The target was a NUDIX hydrolase from Variovorax.

Target sequence: MSISDDTWPFSDAPNVACFTVRSIMNEAAPILLVFHDEDDGAWQMLPGGGADASEAMIVGLKQLVQLDETLVELANLPLGWFARREDKNSPWISRPRAEFPAD

Starting antibody Fv, with heavy and light chains each numbered sequentially: VH: EVQLVQSGAEVKKPGSSVKVSCKASGGTFSIYDISWVRQAPGQGLEWMGVILANRGYDNYAQKFQGRVTITADESTSTAYMELSSLRSEDTAVYYCARLYDDGYSSYIDYWGQGTLVTVSS VL: NFMLTQPHSVSESPGKTVTISCTRSSGKTILFIVQWYQQRPGSAPTTVIYESNKRPSGVPDRFSGSIDSSSNSASLTISGLKTEDEADYYCQSLKVKNLALVFGGGTKLTVL

Predicted complex (target, then binder):
């Protein structure tokens, strides 16, 4: 079921640019890790674990939501927080960025 | 062969306005996604703002908010930057810069030759 | 709200390799994308690296770019230095949400 403009839950517009990686967009890797960055408000959508920066790409927020509609559950994720889940069927768990494991 | 050709150098008095043009020539591209960047003498590159004409989007650096207007005319393949209420510290070379593709690109693929604007009494 | 920090100057001899760093000042980020521009004296900038590690047509393969997300940094590496490489080099990233460009302060490369 697609998200319409009348039901768009994010404060950011659907065409706002977001970071993601090629494996999500081109290889159907699941979105398992999301950041809502404090310093510039950017959304980052990741497959989990460390990302390869050479695979970074920029897409619209609506493109990502159409790819995985569970992202609407994160519409109110505060600036400076992240969310992660074990797999695409697991619930999202949200925490402040400071609790993200250091490498 | 793609080029961005800017209007010629200008000398302006404080309090006036300047409008710099940037015309795309050669090749088949349109002038939709244009950023403007200036460089004061001996200084680094300073971003001023962007227009994404196909999306009706513009954004300006906070420093220039209220004084700068960026427009594009696709029928003439020309972009414009107008800076008002000029001050001596606005003396700089002004560059237009085309963003690669029309959506979410973060990089410049073509730079104009630059336009020197001198603000003096 | 972040800045990009570059060394003010670097120097190296012809034929050697130089690396210019570009560090994001705040906020740990997993992803960021960096461009590099070369500006010779009296000239407009030209793009030498885009999307962090790609070269435009006509840029020699001795120019390379990399990202180190763990240190919030990018690097431009120029191998086989030539005197014609003497220029100012600027890194640039993006506040992606509003497509605002962020430039580093620039690095003067001297080839001695």
């Amino acid at each position: 079921m697609s998200i319409s403009d009348d039901t768009w839950p994010f404060s950011d517009a659907p065409n706002v640019a977001c970071f993601t990686v090629r494996s999500i967009m081109n290889e159907a890797a699941p979105i398992l890790l999301v950041f809502h960055d404090e310093d510039d408000g950017a959304w980052q959508m990741l497959p989990g674990g460390g990302a390869d920066a050479s695979e970074a790409m920029i897409v619209g927020l609506k493109q990502l939501v159409q790819l995985d509609e569970t992202l609407v559950e994160l519409a109110n994720l505060p600036l400076g927080w992240f969310a992660r889940r074990e797999d695409k069927n697991s619930p999202w768990i949200s925490r402040p960025r400071a609790e993200f494991p250091a490498d | 062969e793609v080029q961005l050709v800017q209007s010629g150098a200008e000398v302006k008095k404080p309090g006036s306005s300047v409008k710099v043009s940037c015309k795309a020539s050669g090749g088949t591209f349109s002038i939709y996604d244009i950023s403007w960047v200036r460089q004061a003498p001996g200084q680094g590159l300073e971003w001023m703002g962007v227009i994404l004409a196909n999306r009706g989007y513009d954004n300006y650096a906070q420093k220039f908010q209220g004084r700068v207007t960026i427009t594009a005319d696709e029928s003439t393949s020309t972009a414009y930057m107008e800076l008002s209420s000029l001050r001596s510290e606005d003396t700089a070379v002004y560059y237009c810069a085309r963003l690669y593709d029309d959506g979410y690109s973060s990089y410049i693929d073509y730079w104009g030759q630059g336009t020197l604007v001198t603000v003096s009494s | 709200n972040f800045m990009l920090t570059q060394p003010h100057s670097v120097s190296e001899s012809p034929g050697k390799t130089v690396t210019i760093s570009c560090t994001r000042s705040s906020g740990k980020t997993i992803l960021f994308i960096v461009q590099w521009y070369q500006q010779r004296p009296g000239s407009a900038p030209t793009t030498v690296i885009y999307e962090s590690n790609k070269r435009p047509s006509g840029v020699p393969d001795r120019f390379s770019g990399s990202i180190d997300s763990s240190s919030n940094s990018a690097s431009l590496t120029i191998s086989g230095l030539k005197t014609e490489d003497e220029a100012d080099y600027y890194c640039q990233s993006l506040k992606v949400k509003n497509l605002a460009l962020v430039f580093g302060g620039g690095t003067k490369l001297t080839v001695l």

All structures and effects described here were predicted by computation, and none was measured in an experiment.

## Design 1

Scoring of light Ile33→Tyr + light Val96→Leu placed the design far below the starting baseline in predicted binding. Light Ile33 and Val96 had shared a hydrophobic patch around target Phe19 and Ile58, but the variant could not be placed reliably on the target. Larger side chains may have crowded this patch, though neither mutation was tested alone.

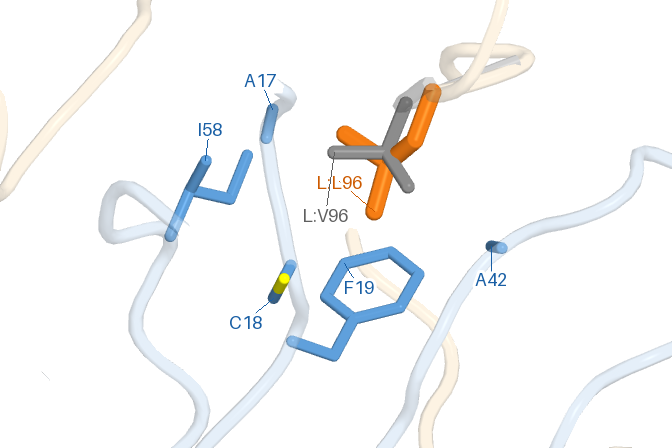
Light Val96→Leu beside target Ala17, Phe19, Ala42 and Ile58, with the old side chain gray, the new one orange and target residues blue. Throughout, dashed lines are the polar contacts of just the one model drawn; the discussion ignores those that don't recur across predictions.

## Design 2

Carrying heavy Tyr104→Ile + light Ser26→Arg + light Ile30→Asp, the binder was predicted to bind far worse than the baseline. No dependable complex emerged. Heavy Tyr104 had covered target Ala17 and Ile58 through Gly60, while light Ser26 only grazed target Asp39. Light Ile30 had rested on target Phe35 and Leu46, nonpolar neighbors that would probably accommodate a carboxylate poorly.

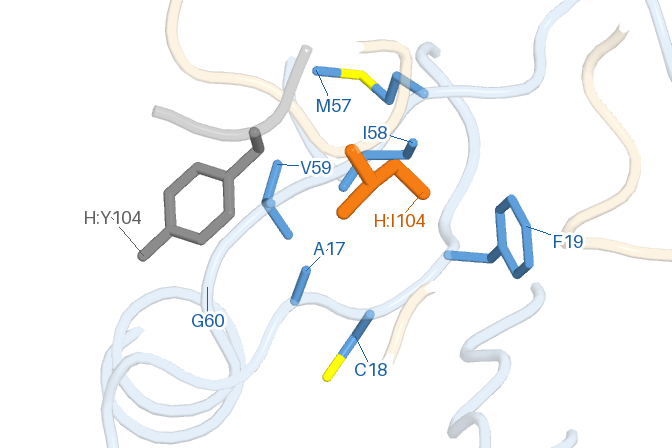
Heavy Tyr104→Ile, laid onto the earlier pose, near target Ala17, Ile58, Val59 and Gly60.

## Design 3

With light Lys28→Trp + light Val96→Phe, the modelled hold on the target loosened greatly. Light Lys28 had made a backbone hydrogen bond to target Arg97, and light Val96 had fitted among target Ala17, Phe19, Ala42 and Ile58. The variant's contacts were too uncertain to read. As in design 1, light position 96 had grown, suggesting limited room there.

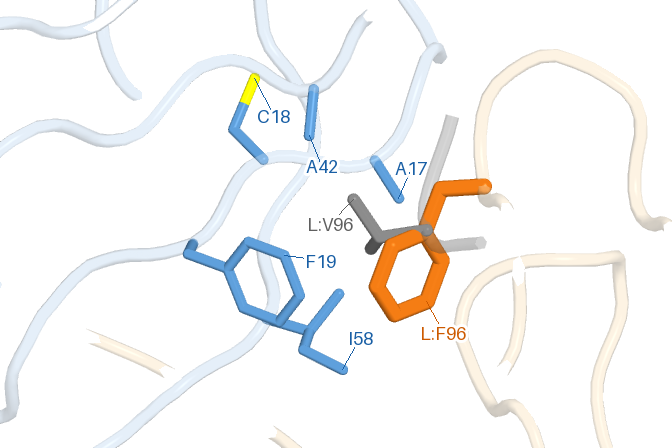
Light Val96→Phe among target Ala17, Phe19, Ala42 and Ile58.

## Design 4

There was reason to expect that heavy Ser106→Thr + light Ile30→Arg + light Phe32→Trp made binding stronger, and this design became the baseline. With its extra methyl group, heavy Thr106 settled against target Ile58, which serine had only brushed. Light Trp32 just reached target Phe19, Ala53 and Ala56, whereas phenylalanine had made no lasting contact.

Light Arg30, however, gave up isoleucine's packing and its backbone hydrogen bond to target Gln44, and lay near the similarly charged target Arg97. The added nonpolar contact may have outweighed that cost, but the three effects were not separated.

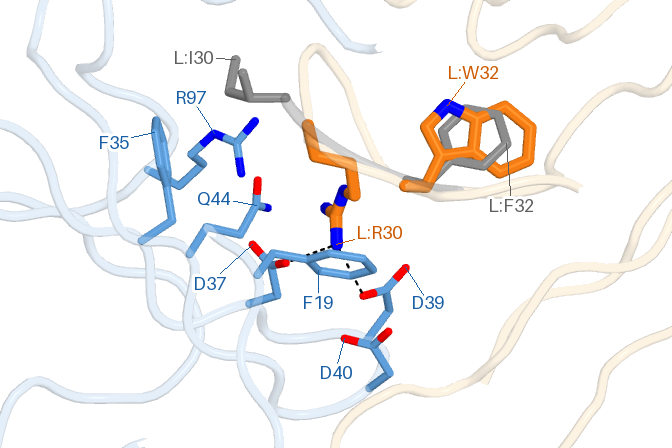
Light Ile30→Arg + light Phe32→Trp with target Phe19, Phe35, Gln44 and Arg97.

## Design 5

Scoring put heavy Thr106→Leu + light Lys28→Ser + light Arg30→Pro about level with the baseline in predicted binding, and they were not kept. Light Pro30 lay against target Phe35, Gln44 and Leu46, and light Ser28 hydrogen-bonded to target Arg97. Heavy Leu106 only skimmed target Ile58, while heavy Tyr104 traded several contacts for packing on target Met57 and a backbone bond with Ile58. Gains and losses plausibly cancelled.

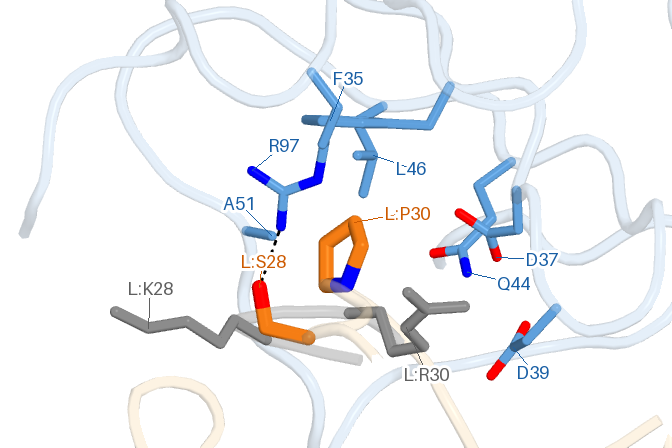
Light Arg30→Pro + light Lys28→Ser with target Phe35, Gln44, Leu46 and Arg97.

## Design 6

Carrying light Ser26→Lys + light Arg30→Leu + light Leu31→Lys, the binder was computed to bind far worse than the baseline. It had no convincing position on the target. Light Leu31 had nestled among target Phe19, Thr20, Val21, Leu46 and Ala56, with a backbone hydrogen bond to Gln44. Placing a charge in that largely hydrophobic pocket was the likeliest cause.

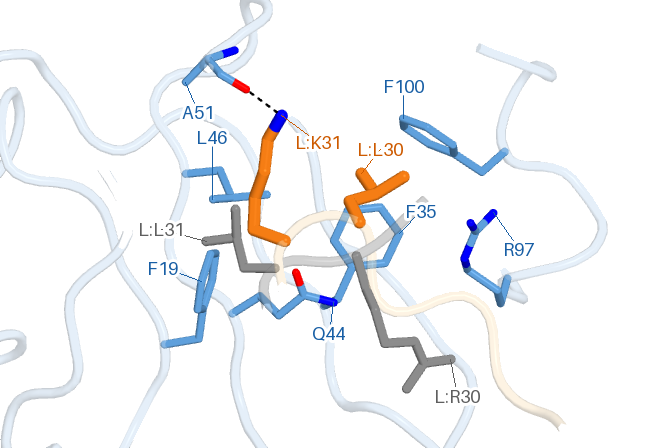
Light Leu31→Lys + light Arg30→Leu with target Phe19, Phe35, Gln44 and Leu46.

## Design 7

With heavy Tyr104→Gly + light Ile33→Leu + light Lys97→Arg, the predicted hold was essentially unchanged, and the baseline stayed. Heavy Gly104 replaced the ring's contacts with a main-chain hydrogen bond to target Ile58, although heavy Thr106 lost its packing there. Light Leu33 preserved the hydrophobic contacts of isoleucine, and light Arg97 kept the salt bridge to target Asp12 while leaving target Val16.

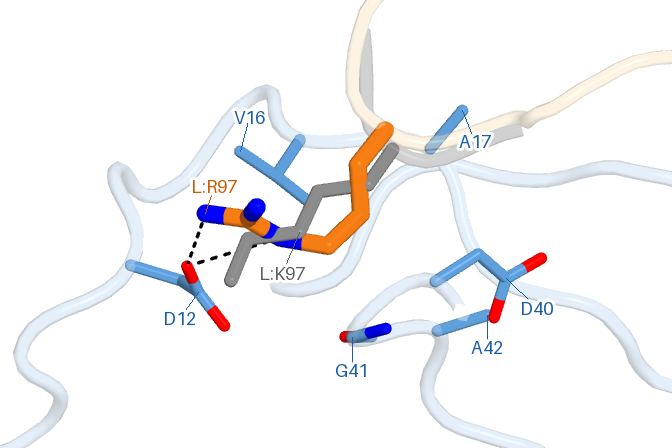
Light Lys97→Arg near target Asp12, Val16 and Gly41.

## Design 8

Heavy Tyr104→Gly + heavy Thr106→Ile was expected to strengthen binding, and both mutations entered the baseline. Heavy Gly104 again bonded backbone to backbone with target Ile58, a strand residue, and light Phe2 gained contact with target Asp40. Heavy Ile106 touched target Ile58 only faintly in this model. Removing the ring may have eased the loop's approach to the strand, but the same bond had accompanied no gain in design 7, so the contacts did not fully explain the result.

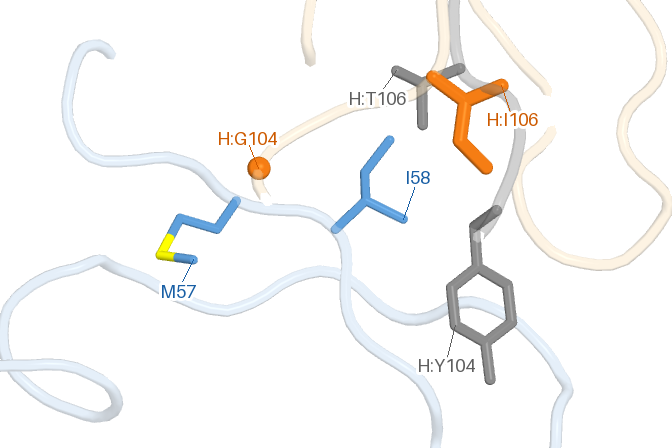
Heavy Tyr104→Gly + heavy Thr106→Ile beside target Met57 and Ile58, with the old binder laid onto the new pose.

## Design 9

Scoring of heavy Arg55→Gln + light Leu31→Tyr + light Trp32→Tyr placed predicted binding far below the baseline. The arrangement of the complex became uncertain. Heavy Arg55 and light Trp32 had made only glancing contacts, so suspicion fell on light position 31, where a long aromatic side chain with a polar tip may not have fitted leucine's pocket.

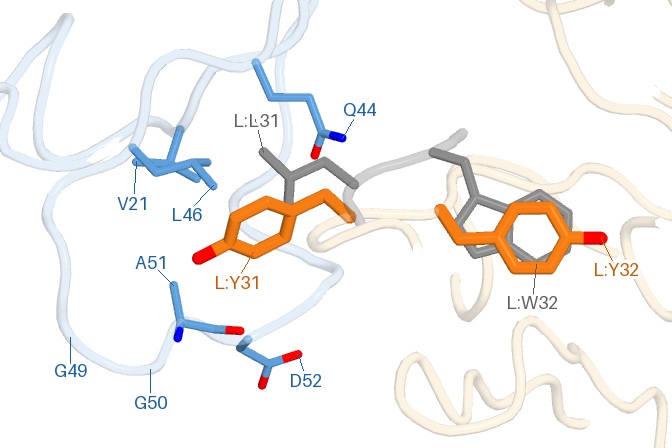
Light Leu31→Tyr + light Trp32→Tyr with target Val21, Gln44, Leu46 and Gly49 through Asp52.

## Design 10

Carrying heavy Gly104→Ser + light Lys97→Thr, the binder was predicted to bind much like the baseline, which was retained. Heavy Ser104 kept the backbone bond with target Ile58 and added contact with Met57. Light Thr97 lost the salt bridge to target Asp12 but hydrogen-bonded to the backbone of target Asp40, and light Ser26 met target Asp39. These additions may have compensated for the missing charge pair.

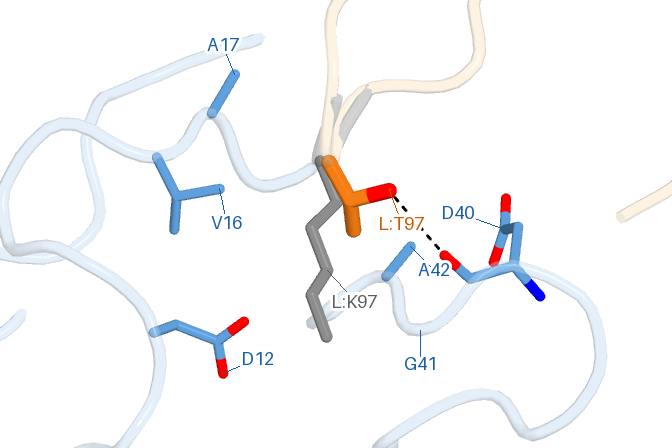
Light Lys97→Thr near target Asp12, Asp40 and Gly41.

## Design 11

With heavy Gly104→Val + light Lys28→Trp + light Lys97→Leu, the computed hold loosened relative to the baseline. Heavy Val104 maintained the backbone bond, but light Trp28 leaned on target Arg97 instead of hydrogen-bonding to it, and light Phe2 left target Asp40. Light Leu97 still met target Val16 and Gly41 but could not pair with Asp12. Unlike threonine, it offered no polar side-chain substitute, which may have contributed.

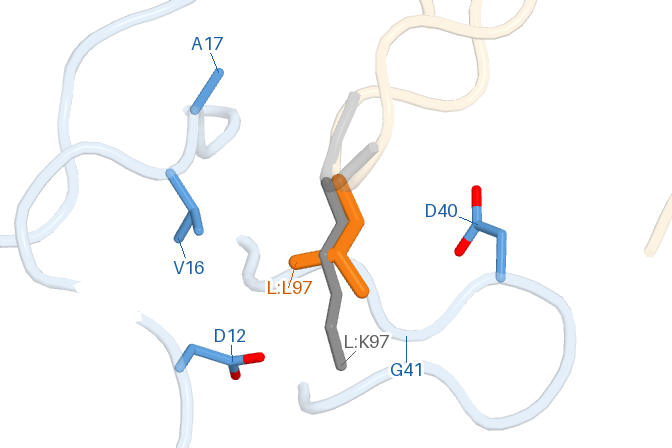
Light Lys97→Leu near target Asp12, Val16 and Gly41.

## Design 12

There was reason to expect that heavy Ser105→Asn + light Thr29→Ser + light Leu31→Asp made binding far weaker than the baseline. No trustworthy binding mode was found. Heavy Ser105 had brushed target Ile58, and light Thr29 had lain against target Asp103. The probable problem was again the pocket around light position 31, since stripping water from a carboxylate is costly among nonpolar side chains.

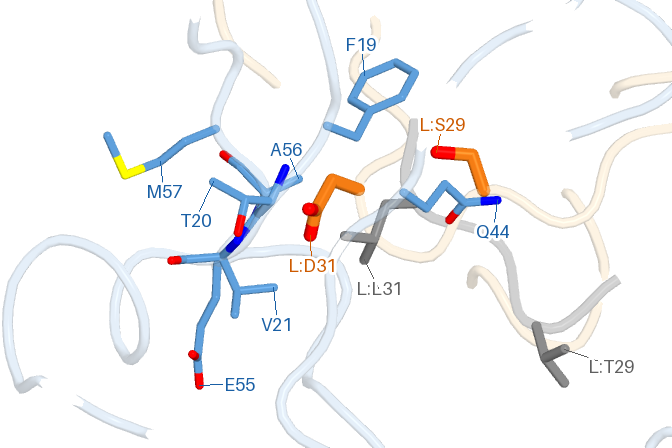
Light Leu31→Asp + light Thr29→Ser, laid onto the earlier pose, with target Phe19, Val21, Gln44 and Ala56.

## Design 13

Scoring left heavy Ile34→Val + light Ile33→Leu + light Lys97→Arg roughly level with the baseline in predicted binding, so the design was set aside. Heavy position 34 made no steady target contact with either side chain. Light Leu33 kept target Phe19, Ala56 and Ile58 but lost Met57, and light Arg97 still paired with target Asp12. Conserving the chemistry appeared sufficient at both sites.

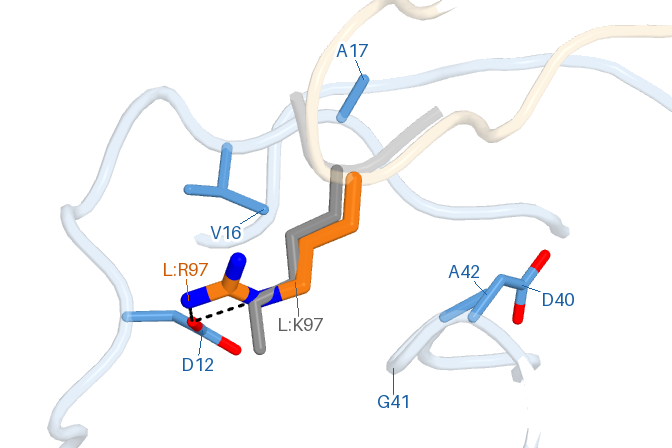
Light Lys97→Arg with target Asp12, Val16, Ala17 and Gly41.

## Design 14

Carrying heavy Ile34→Val + heavy Tyr57→Ile + heavy Gly103→Asp, the binder was predicted to bind better and became the new baseline. Heavy Gly103 in CDR-H3 had only skirted target Met57 and Ile58. Aspartate supplied a negative partner for target Arg22, forming a salt bridge alongside a backbone hydrogen bond, and heavy Ser105 bonded to the same arginine.

In CDR-H2, heavy Ile57 came just within reach of target Asn15, to which heavy Gly56 gained a backbone hydrogen bond. Light Thr29 also bonded to target Asp37, while heavy Val34 stayed out of contact. The network around target Arg22 was a plausible source of the gain, though no design isolated it.

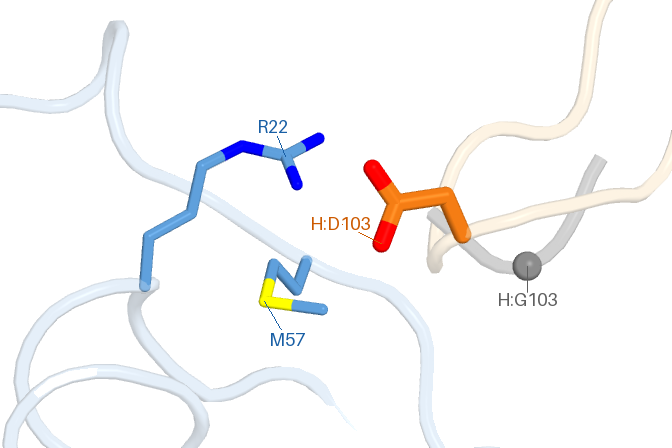
Heavy Gly103→Asp beside target Arg22 and Met57.

## Design 15

With light Lys28→Arg + light Leu99→Asn, the modelled hold was looser than the baseline's. Light Arg28 kept the backbone bond to target Arg97 but brought the positive charges close together. Polar light Asn99 lost leucine's contact with target Ala17. The heavy chain also lost its Asp103 salt bridge and its Gly56 and Ser105 hydrogen bonds, suggesting a disturbance beyond the mutated loops.

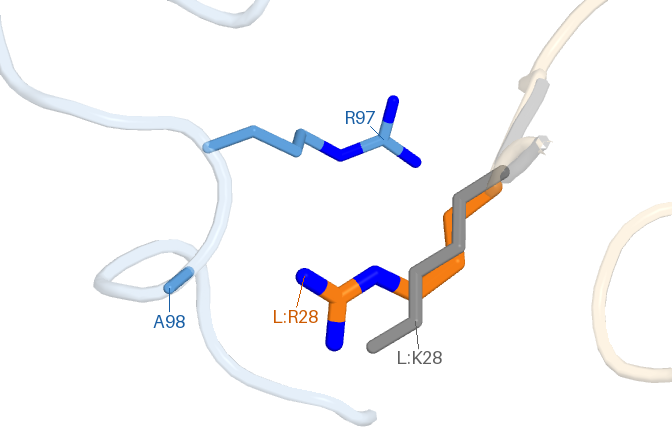
Light Lys28→Arg beside target Arg97 and Ala98.

## Design 16

Heavy Asp103→Tyr + light Arg30→Phe + light Lys97→Leu was expected to weaken binding relative to the baseline. Heavy Tyr103 and Ser105 no longer held target Arg22, and light Leu97 lost target Asp12. In this baseline, unlike in design 4, light Arg30 lay along target Phe35, Leu46 and Phe100, with a backbone bond to Gln44 and a salt bridge to the target's own Asp103. Phenylalanine kept the packing without those polar links. Nonpolar contact apparently did not make up for the lost charge pairs.

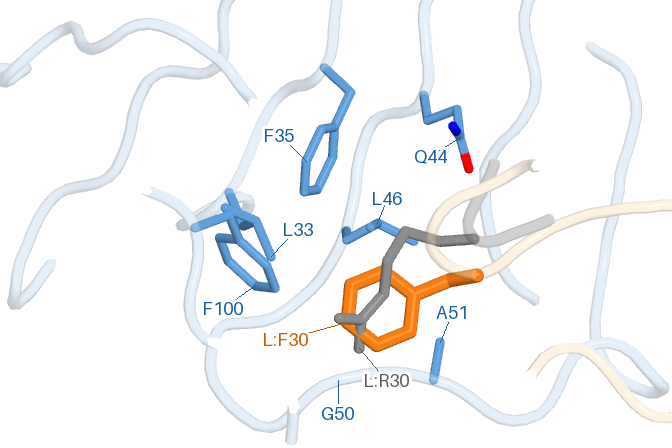
Light Arg30→Phe among target Phe35, Leu46, Gly50 and Phe100.

## Design 17

Scoring of heavy Asp33→Ala + light Ile33→Leu placed predicted binding about level with the baseline, which stood. Heavy position 33 had no steady target contact before or after. Light Leu33 stayed on target Phe19 and Ala56 but left Ile58, and light Glu51 lost its salt bridge to target Arg22. The contacts did not explain why these losses were tolerated.

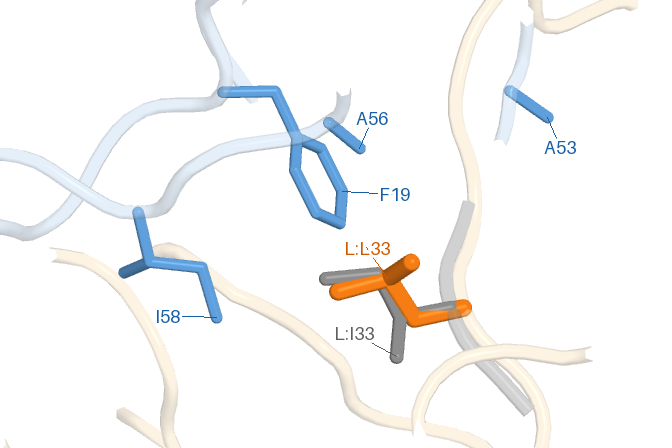
Light Ile33→Leu with target Phe19, Ala53, Ala56 and Ile58.

## Final design

Design 14 was the best overall, with predicted binding far better than the start. It carried heavy Ile34→Val + Tyr57→Ile + Gly103→Asp + Tyr104→Gly + Ser106→Ile and light Ile30→Arg + Phe32→Trp.

Final sequence: VH: EVQLVQSGAEVKKPGSSVKVSCKASGGTFSIYDVSWVRQAPGQGLEWMGVILANRGIDNYAQKFQGRVTITADESTSTAYMELSSLRSEDTAVYYCARLYDDDGSIYIDYWGQGTLVTVSS VL: NFMLTQPHSVSESPGKTVTISCTRSSGKTRLWIVQWYQQRPGSAPTTVIYESNKRPSGVPDRFSGSIDSSSNSASLTISGLKTEDEADYYCQSLKVKNLALVFGGGTKLTVL

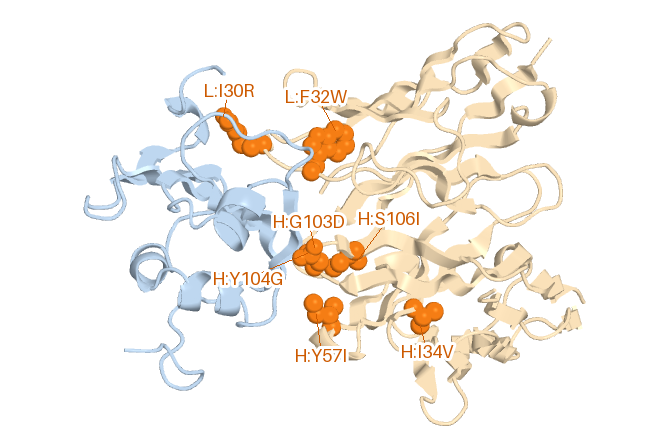
The whole final complex, with the target pale blue, the binder pale orange and side chains that differ from the start as orange spheres.

## What the target wanted

The predictions favored compact aliphatic side chains around target Phe19: leucine at light 31, isoleucine or leucine at light 33, and valine at light 96. Around that core they favored complementary charges, with heavy Asp103 facing target Arg22, light Arg24 facing target Asp39 and Asp40, light Arg30 reaching target Asp103, and lysine or arginine at light 97 facing target Asp12. Threonine at light 97 and proline at light 30 were tolerated in combinations. At target Ile58, the preferred arrangement was a backbone hydrogen bond from glycine or serine at heavy 104, with heavy Ile106 alongside.

Although mutations were always tested in groups, the predictions argued most strongly against charged or aromatic residues at light 31, extra bulk at light 96 and aspartate at light 30. They also disfavored arginine at light 28 combined with a polar residue at light 99, and giving up the salt bridges to target Asp12 and Arg22 for bulky uncharged side chains.